Q: A glutamate on a helix of the target, a bacterial DUF2267 domain-containing protein, faces the heavy chain of an antibody Fv.

The target's sequence is: MNFEKYVANGNLFLKELAEELGVPGDKDRAGRILRAVLHALRRRLTPEEFLDLLAQLPMCIKAIAVDGWRITESPDKSIKHVEDLIHAVMEEDRRTAARDLGNEQHAKEAIKAVIRVIKRHVSDGEIKDVEAELPKQLREFIEEA

The starting antibody's heavy (HC) and light (LC) variable domains are: VH: QVQLQESGPGLVKPSETLSLTCTVSGFSISNASLHWVRQAPGKGLEWLGVIALSVIKFYNTPFTSRLTISVDTSKNQFSLKLSSVTAADTAVYYCARAKSNSFAHWGQGTLVTVSS VL: EIVLTQSPDFQSVTPKEKVTITCRASQSVDKFLHWYQQKPDQSPKLLIKHASEPASGIPSRFSGSGSGTDFTLTINSLEAEDAATYYCQQSITFPYTFGQGTKLEIK

How should I read the comparisons?

A: Every structure and binding outcome here is a computational prediction, with nothing measured. Numbering runs sequentially along each chain rather than by an antibody scheme. Binder residues are marked HC or LC, and the others, such as that glutamate, Glu48, are the target's. Each step starts from the best design so far and is compared with it.

Q: HC Ser33, in CDR-H1, only grazes Glu48, Leu51 and Asp52. Is mutating it to Tyr likely to make the binder stickier toward the target?

A: No, likely far less sticky. No reliable bound arrangement emerges, so there are no new contacts to read. The ring may be too large for the space.

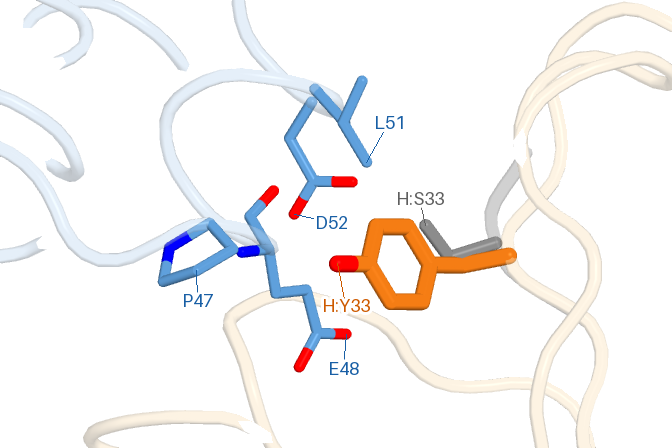
HC Ser33 to Tyr near Pro47, Glu48, Leu51 and Asp52, with the old side chain gray, the new one orange and target residues blue. The close-ups each come from a single predicted structure, whose polar contacts are dashed; a bond that most other predictions lack is treated as absent in the text.

Q: In CDR-H3, HC Lys99 forms a salt bridge with Glu126, while HC Ser100 hydrogen-bonds to Asp129 and, through its backbone, to Glu48 and Asp52. LC Phe32, in CDR-L1, rests against Thr46 and Glu133. True or false: HC Lys99 to Tyr, HC Ser100 to Ile and LC Phe32 to Thr would together cost some binding.

A: True, much of the predicted binding is lost, and no convincing complex forms. Removing a positive charge and a hydroxyl beside acidic residues could hurt, but no single mutation can be blamed.

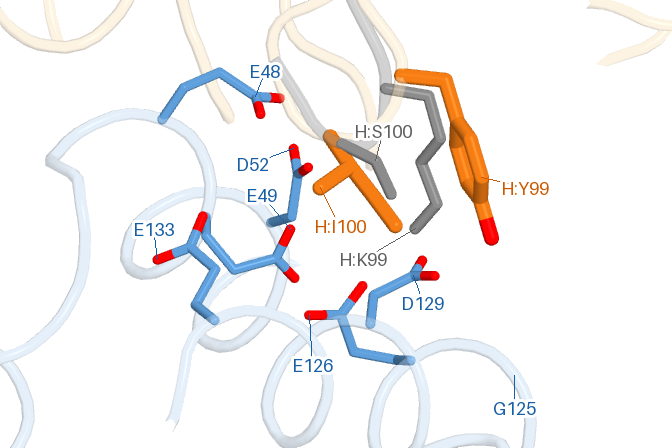
HC Lys99 to Tyr and HC Ser100 to Ile, overlaid on the earlier design's pose, near Asp52, Glu126 and Asp129.

Q: LC Thr93, in CDR-L3, brushes Pro47, Ile71, Thr72 and Ser74. Would LC Thr93 to Lys disrupt binding?

A: No, it enhances predicted binding and is carried forward. The lysine hydrogen-bonds to the backbone of Thr72. Its reach and positive charge may suit this target loop, which includes Glu73.

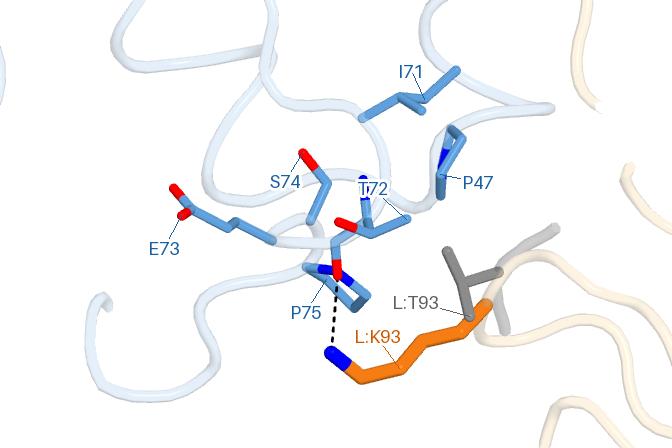
LC Thr93 to Lys beside Pro47 and the target loop from Ile71 to Pro75.

Q: HC Phe58, in CDR-H2, lies against Ile71 and Thr72. Is HC Phe58 to Tyr likely to make the binder stickier?

A: No, likely unchanged, so phenylalanine stays. Tyrosine covers the same residues, and its hydroxyl finds no partner. LC Lys93 loses its bond to Thr72, which suggests that this bond alone does not explain the lysine's benefit.

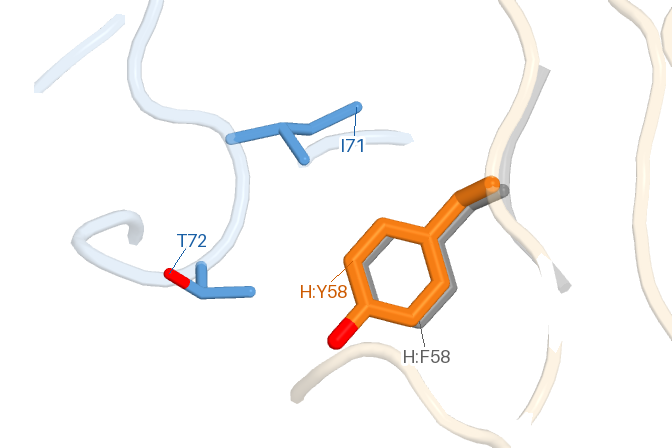
HC Phe58 to Tyr beside Ile71 and Thr72.

Q: HC Ser100 hydrogen-bonds to Asp129, and its backbone to Asp52. True or false: HC Ser100 to Tyr would cost some binding.

A: True, binding is predicted to fall. The ring leans on Asp129, but both hydrogen bonds disappear. Glu48 gains a bond from LC Tyr96 and loses touch with HC Ala98. A small polar residue probably fits better among these carboxylates.

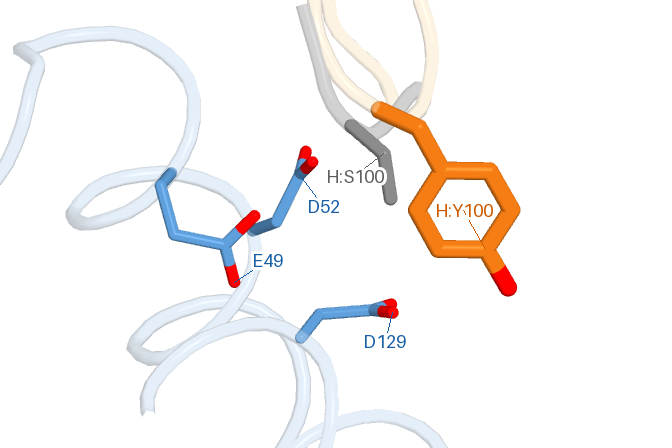
HC Ser100 to Tyr among Glu49, Asp52 and Asp129.

Q: HC Leu53, in CDR-H2, nestles against Leu51, Leu54, Ala55 and Lys62. LC Lys31 hydrogen-bonds to the backbone of Ala132, and LC Glu53, in CDR-L2, has no lasting contact. Would HC Leu53 to Asn, LC Lys31 to Ile and LC Glu53 to Thr together disrupt binding?

A: Yes, modelled binding weakens. The asparagine bonds to the Leu51 backbone and still meets Ala55 and Lys62, but no longer packs against either leucine. Neither new LC residue holds the target. Lost hydrophobic contact or the missing Ala132 bond could be responsible, though this step cannot separate them.

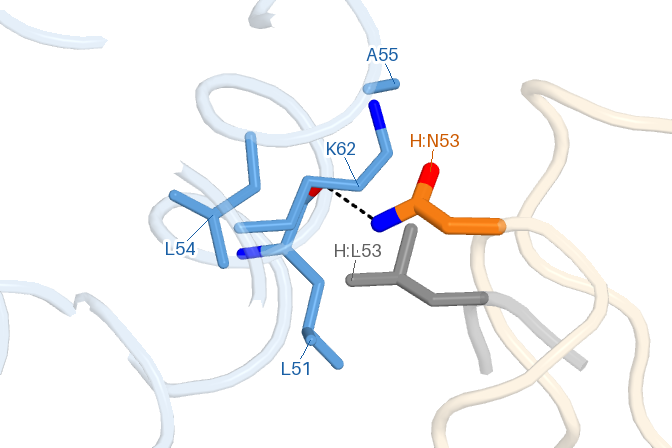
HC Leu53 to Asn beside Leu51, Leu54, Ala55 and Lys62.

Q: HC Asn31, in CDR-H1, touches Ala55. Is HC Asn31 to Leu likely to make the binder stickier?

A: No, likely about the same, and it is not kept. Leucine also touches Ala55, so this spot seems to accept either chemistry. An added salt bridge from HC Lys99 to Asp129 brings no evident gain.

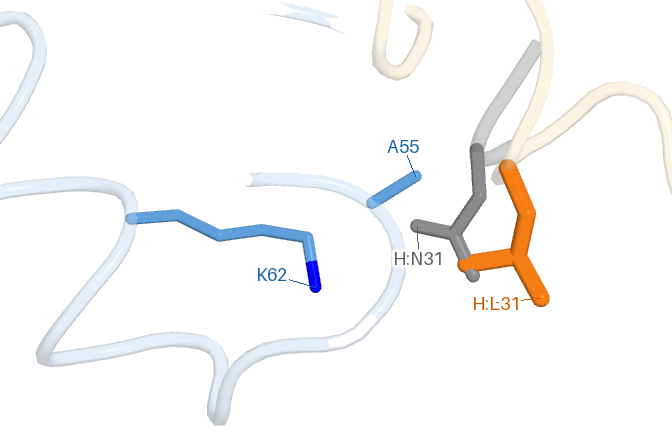
HC Asn31 to Leu near Ala55 and Lys62.

Q: LC Tyr96, in CDR-L3, only just reaches Glu48. True or false: LC Tyr96 to Trp would cost some binding.

A: False; predicted binding is retained without improving, so tyrosine stays. The larger ring presses against Glu48 while HC Ala98 loses that contact, perhaps an even trade.

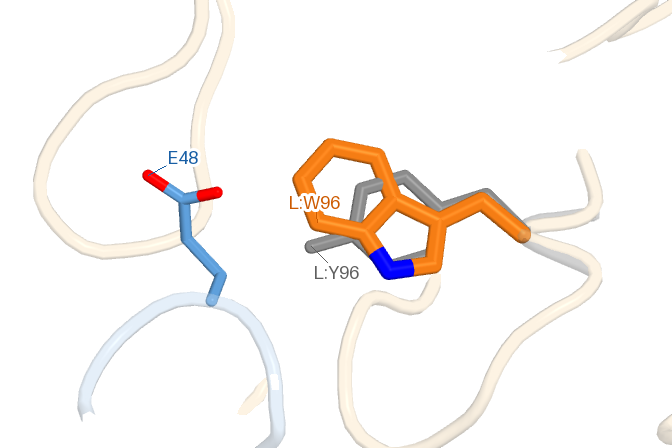
LC Tyr96 to Trp beside Glu48.

Q: In the best design so far, HC Ser33 hydrogen-bonds to Glu48. Would HC Ser33 to Arg disrupt binding?

A: Yes, severely, according to the prediction, which cannot place the antibody with confidence. Arginine's charge should complement Glu48 and Asp52, so, as with tyrosine here, bulk is the likelier problem.

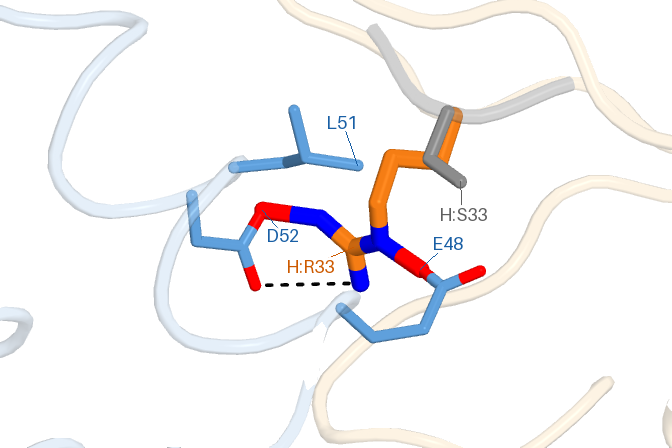
HC Ser33 to Arg near Glu48, Leu51 and Asp52.

Q: HC Asn101, in CDR-H3, hydrogen-bonds to Thr46 and Glu133 and sits against Glu48. Is HC Asn101 to His likely to make the binder stickier?

A: No, likely much less sticky. Histidine keeps those contacts, so they do not explain the drop. Elsewhere, LC Lys31 and LC Lys93 lose their bonds to the target's backbone, hinting that the ring nudges the interface out of position.

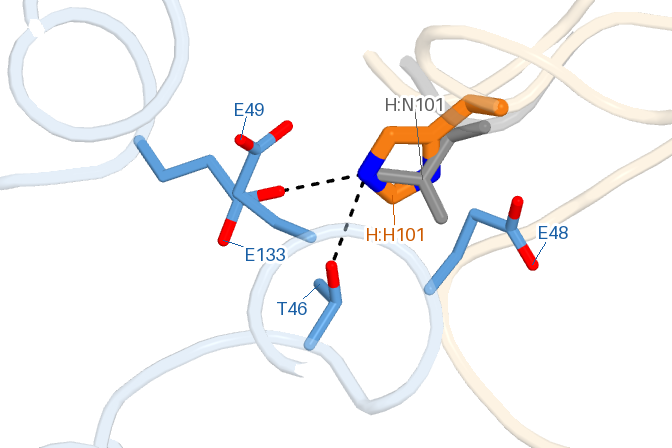
HC Asn101 to His among Thr46, Glu48, Glu49 and Glu133.

Q: Take the same asparagine, with its contacts to Thr46, Glu48 and Glu133. True or false: HC Asn101 to Gly would cost some binding.

A: False; it gains predicted binding and becomes the best design so far. Glycine hardly meets Glu48, but HC His35 and LC Tyr96 now hydrogen-bond to that glutamate, and HC Ser100 switches from Asp129 to Glu49. Removing the side chain may let its neighbours settle, consistent with histidine crowding them.

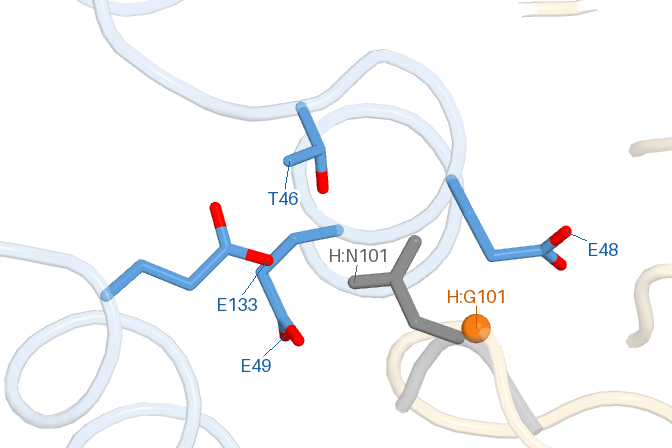
HC Asn101 to Gly among Thr46, Glu48, Glu49 and Glu133.

Q: HC Ala32 makes no stable contact, HC Ser33 bonds to Glu48, and HC Phe58 covers Ile71 and Thr72. Would HC Ala32 to Ser, HC Ser33 to Asn and HC Phe58 to Ala together disrupt binding?

A: No, they enhance computed binding, and all three are carried forward. HC Asn33 fits against Glu48 and hydrogen-bonds to both it and Asp52. HC Ser32 has no steady partner, and HC Ala58 merely skims Ile71. HC Lys99 now also rests on Asp52, and LC Lys93 on Ser74. A compact amide linking the acids is a plausible reason, but its contribution is not isolated.

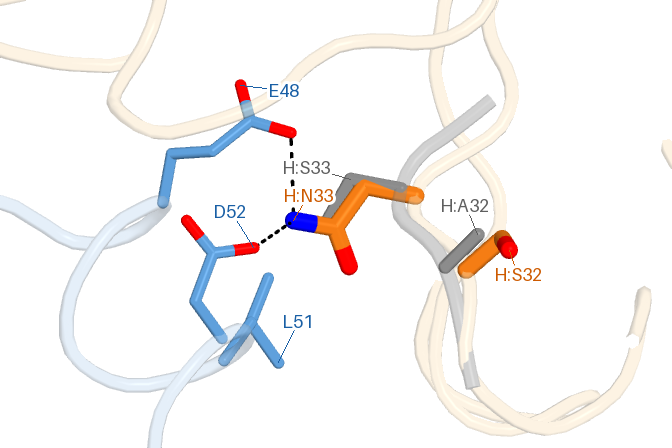
HC Ser33 to Asn and HC Ala32 to Ser near Glu48, Leu51 and Asp52.

Q: HC Lys99 lies along Asp52 and pairs with Glu126. Is HC Lys99 to His likely to make the binder stickier?

A: No, likely less sticky. Histidine still touches Asp52 and hydrogen-bonds to Asp129, but the salt bridge is gone. Being shorter and mostly uncharged, it probably serves this acidic patch less well.

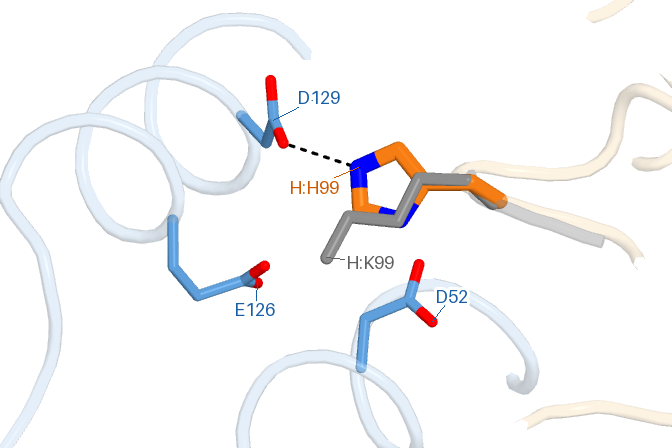
HC Lys99 to His near Asp52, Glu126 and Asp129.

Q: LC Phe32 contacts Thr46 and Glu133, LC Lys93 contacts Ser74, and LC Tyr96 both touches and hydrogen-bonds to Glu48. True or false: LC Phe32 to Tyr, LC Lys93 to Gly and LC Tyr96 to Trp would together cost some binding.

A: True, and the predicted loss is large. LC Tyr32 keeps its packing and adds a bond to the Glu133 backbone, while LC Gly93 only brushes Pro47. LC Trp96 meets Glu48, but neither it nor HC His35 hydrogen-bonds there. Tryptophan is neutral in the earlier design, which lacks those bonds, so it may cost more here. Losing the lysine could matter too.

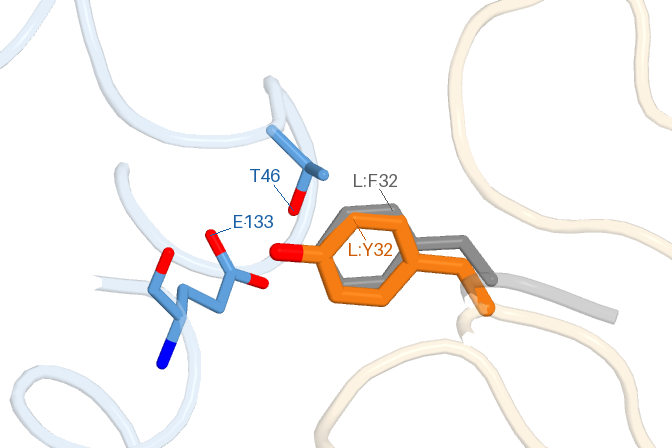
LC Phe32 to Tyr beside Thr46 and Glu133.

Q: With LC Lys93 still resting on Ser74, would LC Lys93 to Tyr disrupt binding?

A: Yes, binding is expected to weaken. Tyrosine lies against Ser74 and Pro75 and bonds to the Pro75 backbone, so the contacts do not account for the result. The lysine's charge may be worth more than the added packing.

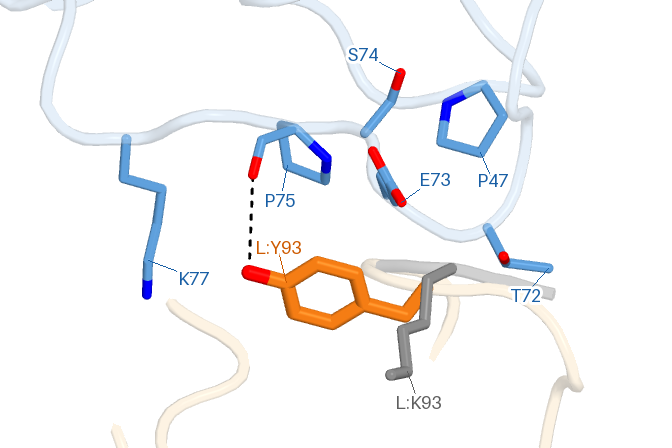
LC Lys93 to Tyr near Glu73, Ser74, Pro75 and Lys77.

Q: HC His35, in CDR-H1, hydrogen-bonds to Glu48. Is HC His35 to Arg likely to make the binder stickier?

A: No, likely far less sticky. Arginine forms a salt bridge with Glu48, and HC Lys99 gains one with Asp129, yet HC Ile56 comes away from Leu51 and HC Lys99 from Asp52. Making room for the long side chain probably disturbs the fit along the helix.

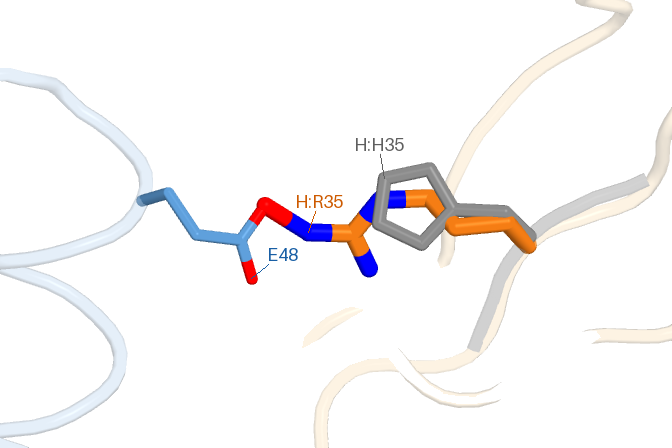
HC His35 to Arg beside Glu48.

Q: HC Asn33 bonds to Glu48 and Asp52, HC Leu53 sits among Leu51, Leu54, Ala55 and Lys62, and LC Ser91, in CDR-L3, grazes Thr46. True or false: HC Asn33 to Leu, HC Leu53 to Ile and LC Ser91 to Asp would together cost some binding.

A: True, predicted binding drops sharply, with no trustworthy complex to inspect. Leucine cannot replace the amide's hydrogen bonds, and aspartate adds negative charge near an acidic surface. Either could hurt, as could isoleucine's different branching.

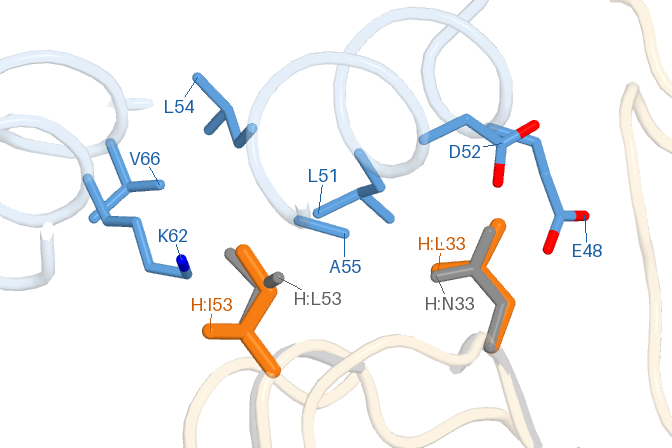
HC Asn33 to Leu and HC Leu53 to Ile, overlaid on the earlier design's pose, near Glu48, Leu51, Asp52 and Leu54.

Q: Which design comes out best overall?

A: The one combining LC Thr93 to Lys, HC Asn101 to Gly, HC Ala32 to Ser, HC Ser33 to Asn and HC Phe58 to Ala. It is predicted to bind far better than the start, with a confidently modelled interface.

Its sequence is: VH: QVQLQESGPGLVKPSETLSLTCTVSGFSISNSNLHWVRQAPGKGLEWLGVIALSVIKAYNTPFTSRLTISVDTSKNQFSLKLSSVTAADTAVYYCARAKSGSFAHWGQGTLVTVSS VL: EIVLTQSPDFQSVTPKEKVTITCRASQSVDKFLHWYQQKPDQSPKLLIKHASEPASGIPSRFSGSGSGTDFTLTINSLEAEDAATYYCQQSIKFPYTFGQGTKLEIK

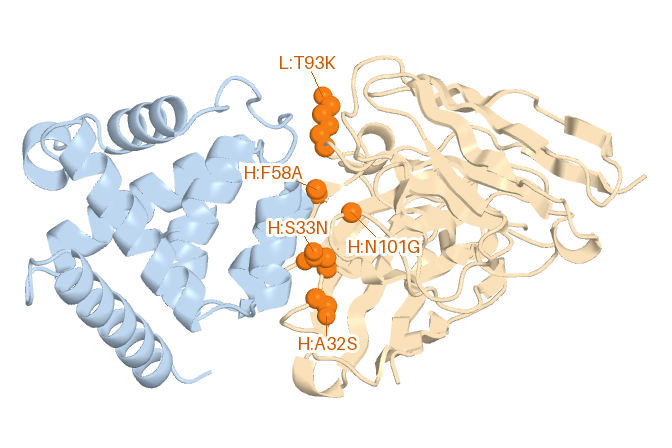
The final complex, with the target pale blue, the binder pale orange and side chains that differ from the start as orange spheres.

Q: So what does this target want from a binder?

A: The predictions favor well-fitted hydrogen-bond donors around its acidic helix: HC Asn33, HC His35 and LC Tyr96 at Glu48, and the small HC Ser100 at Glu49 and Asp52, with HC Gly101 apparently leaving them room. They also favor long, positive side chains in HC Lys99, reaching Glu126, and LC Lys93, beside Ser74.

Hydrophobic packing comes from HC Ala52, HC Leu53 and HC Ile56 around Leu51, and from LC Phe32, LC Ile92 and LC Phe94 at Thr46, Pro75 and Pro47 respectively. LC Asp30 pairs with Lys77, and LC Lys31 bonds to Ala132. None of these supporting positions is tested alone.

The predictions argue against tyrosine or arginine at HC 33, arginine at HC 35, and rings at HC 99, 100 and 101 or LC 93. Near Glu48, they favor a side chain that fits over one that merely brings the opposite charge.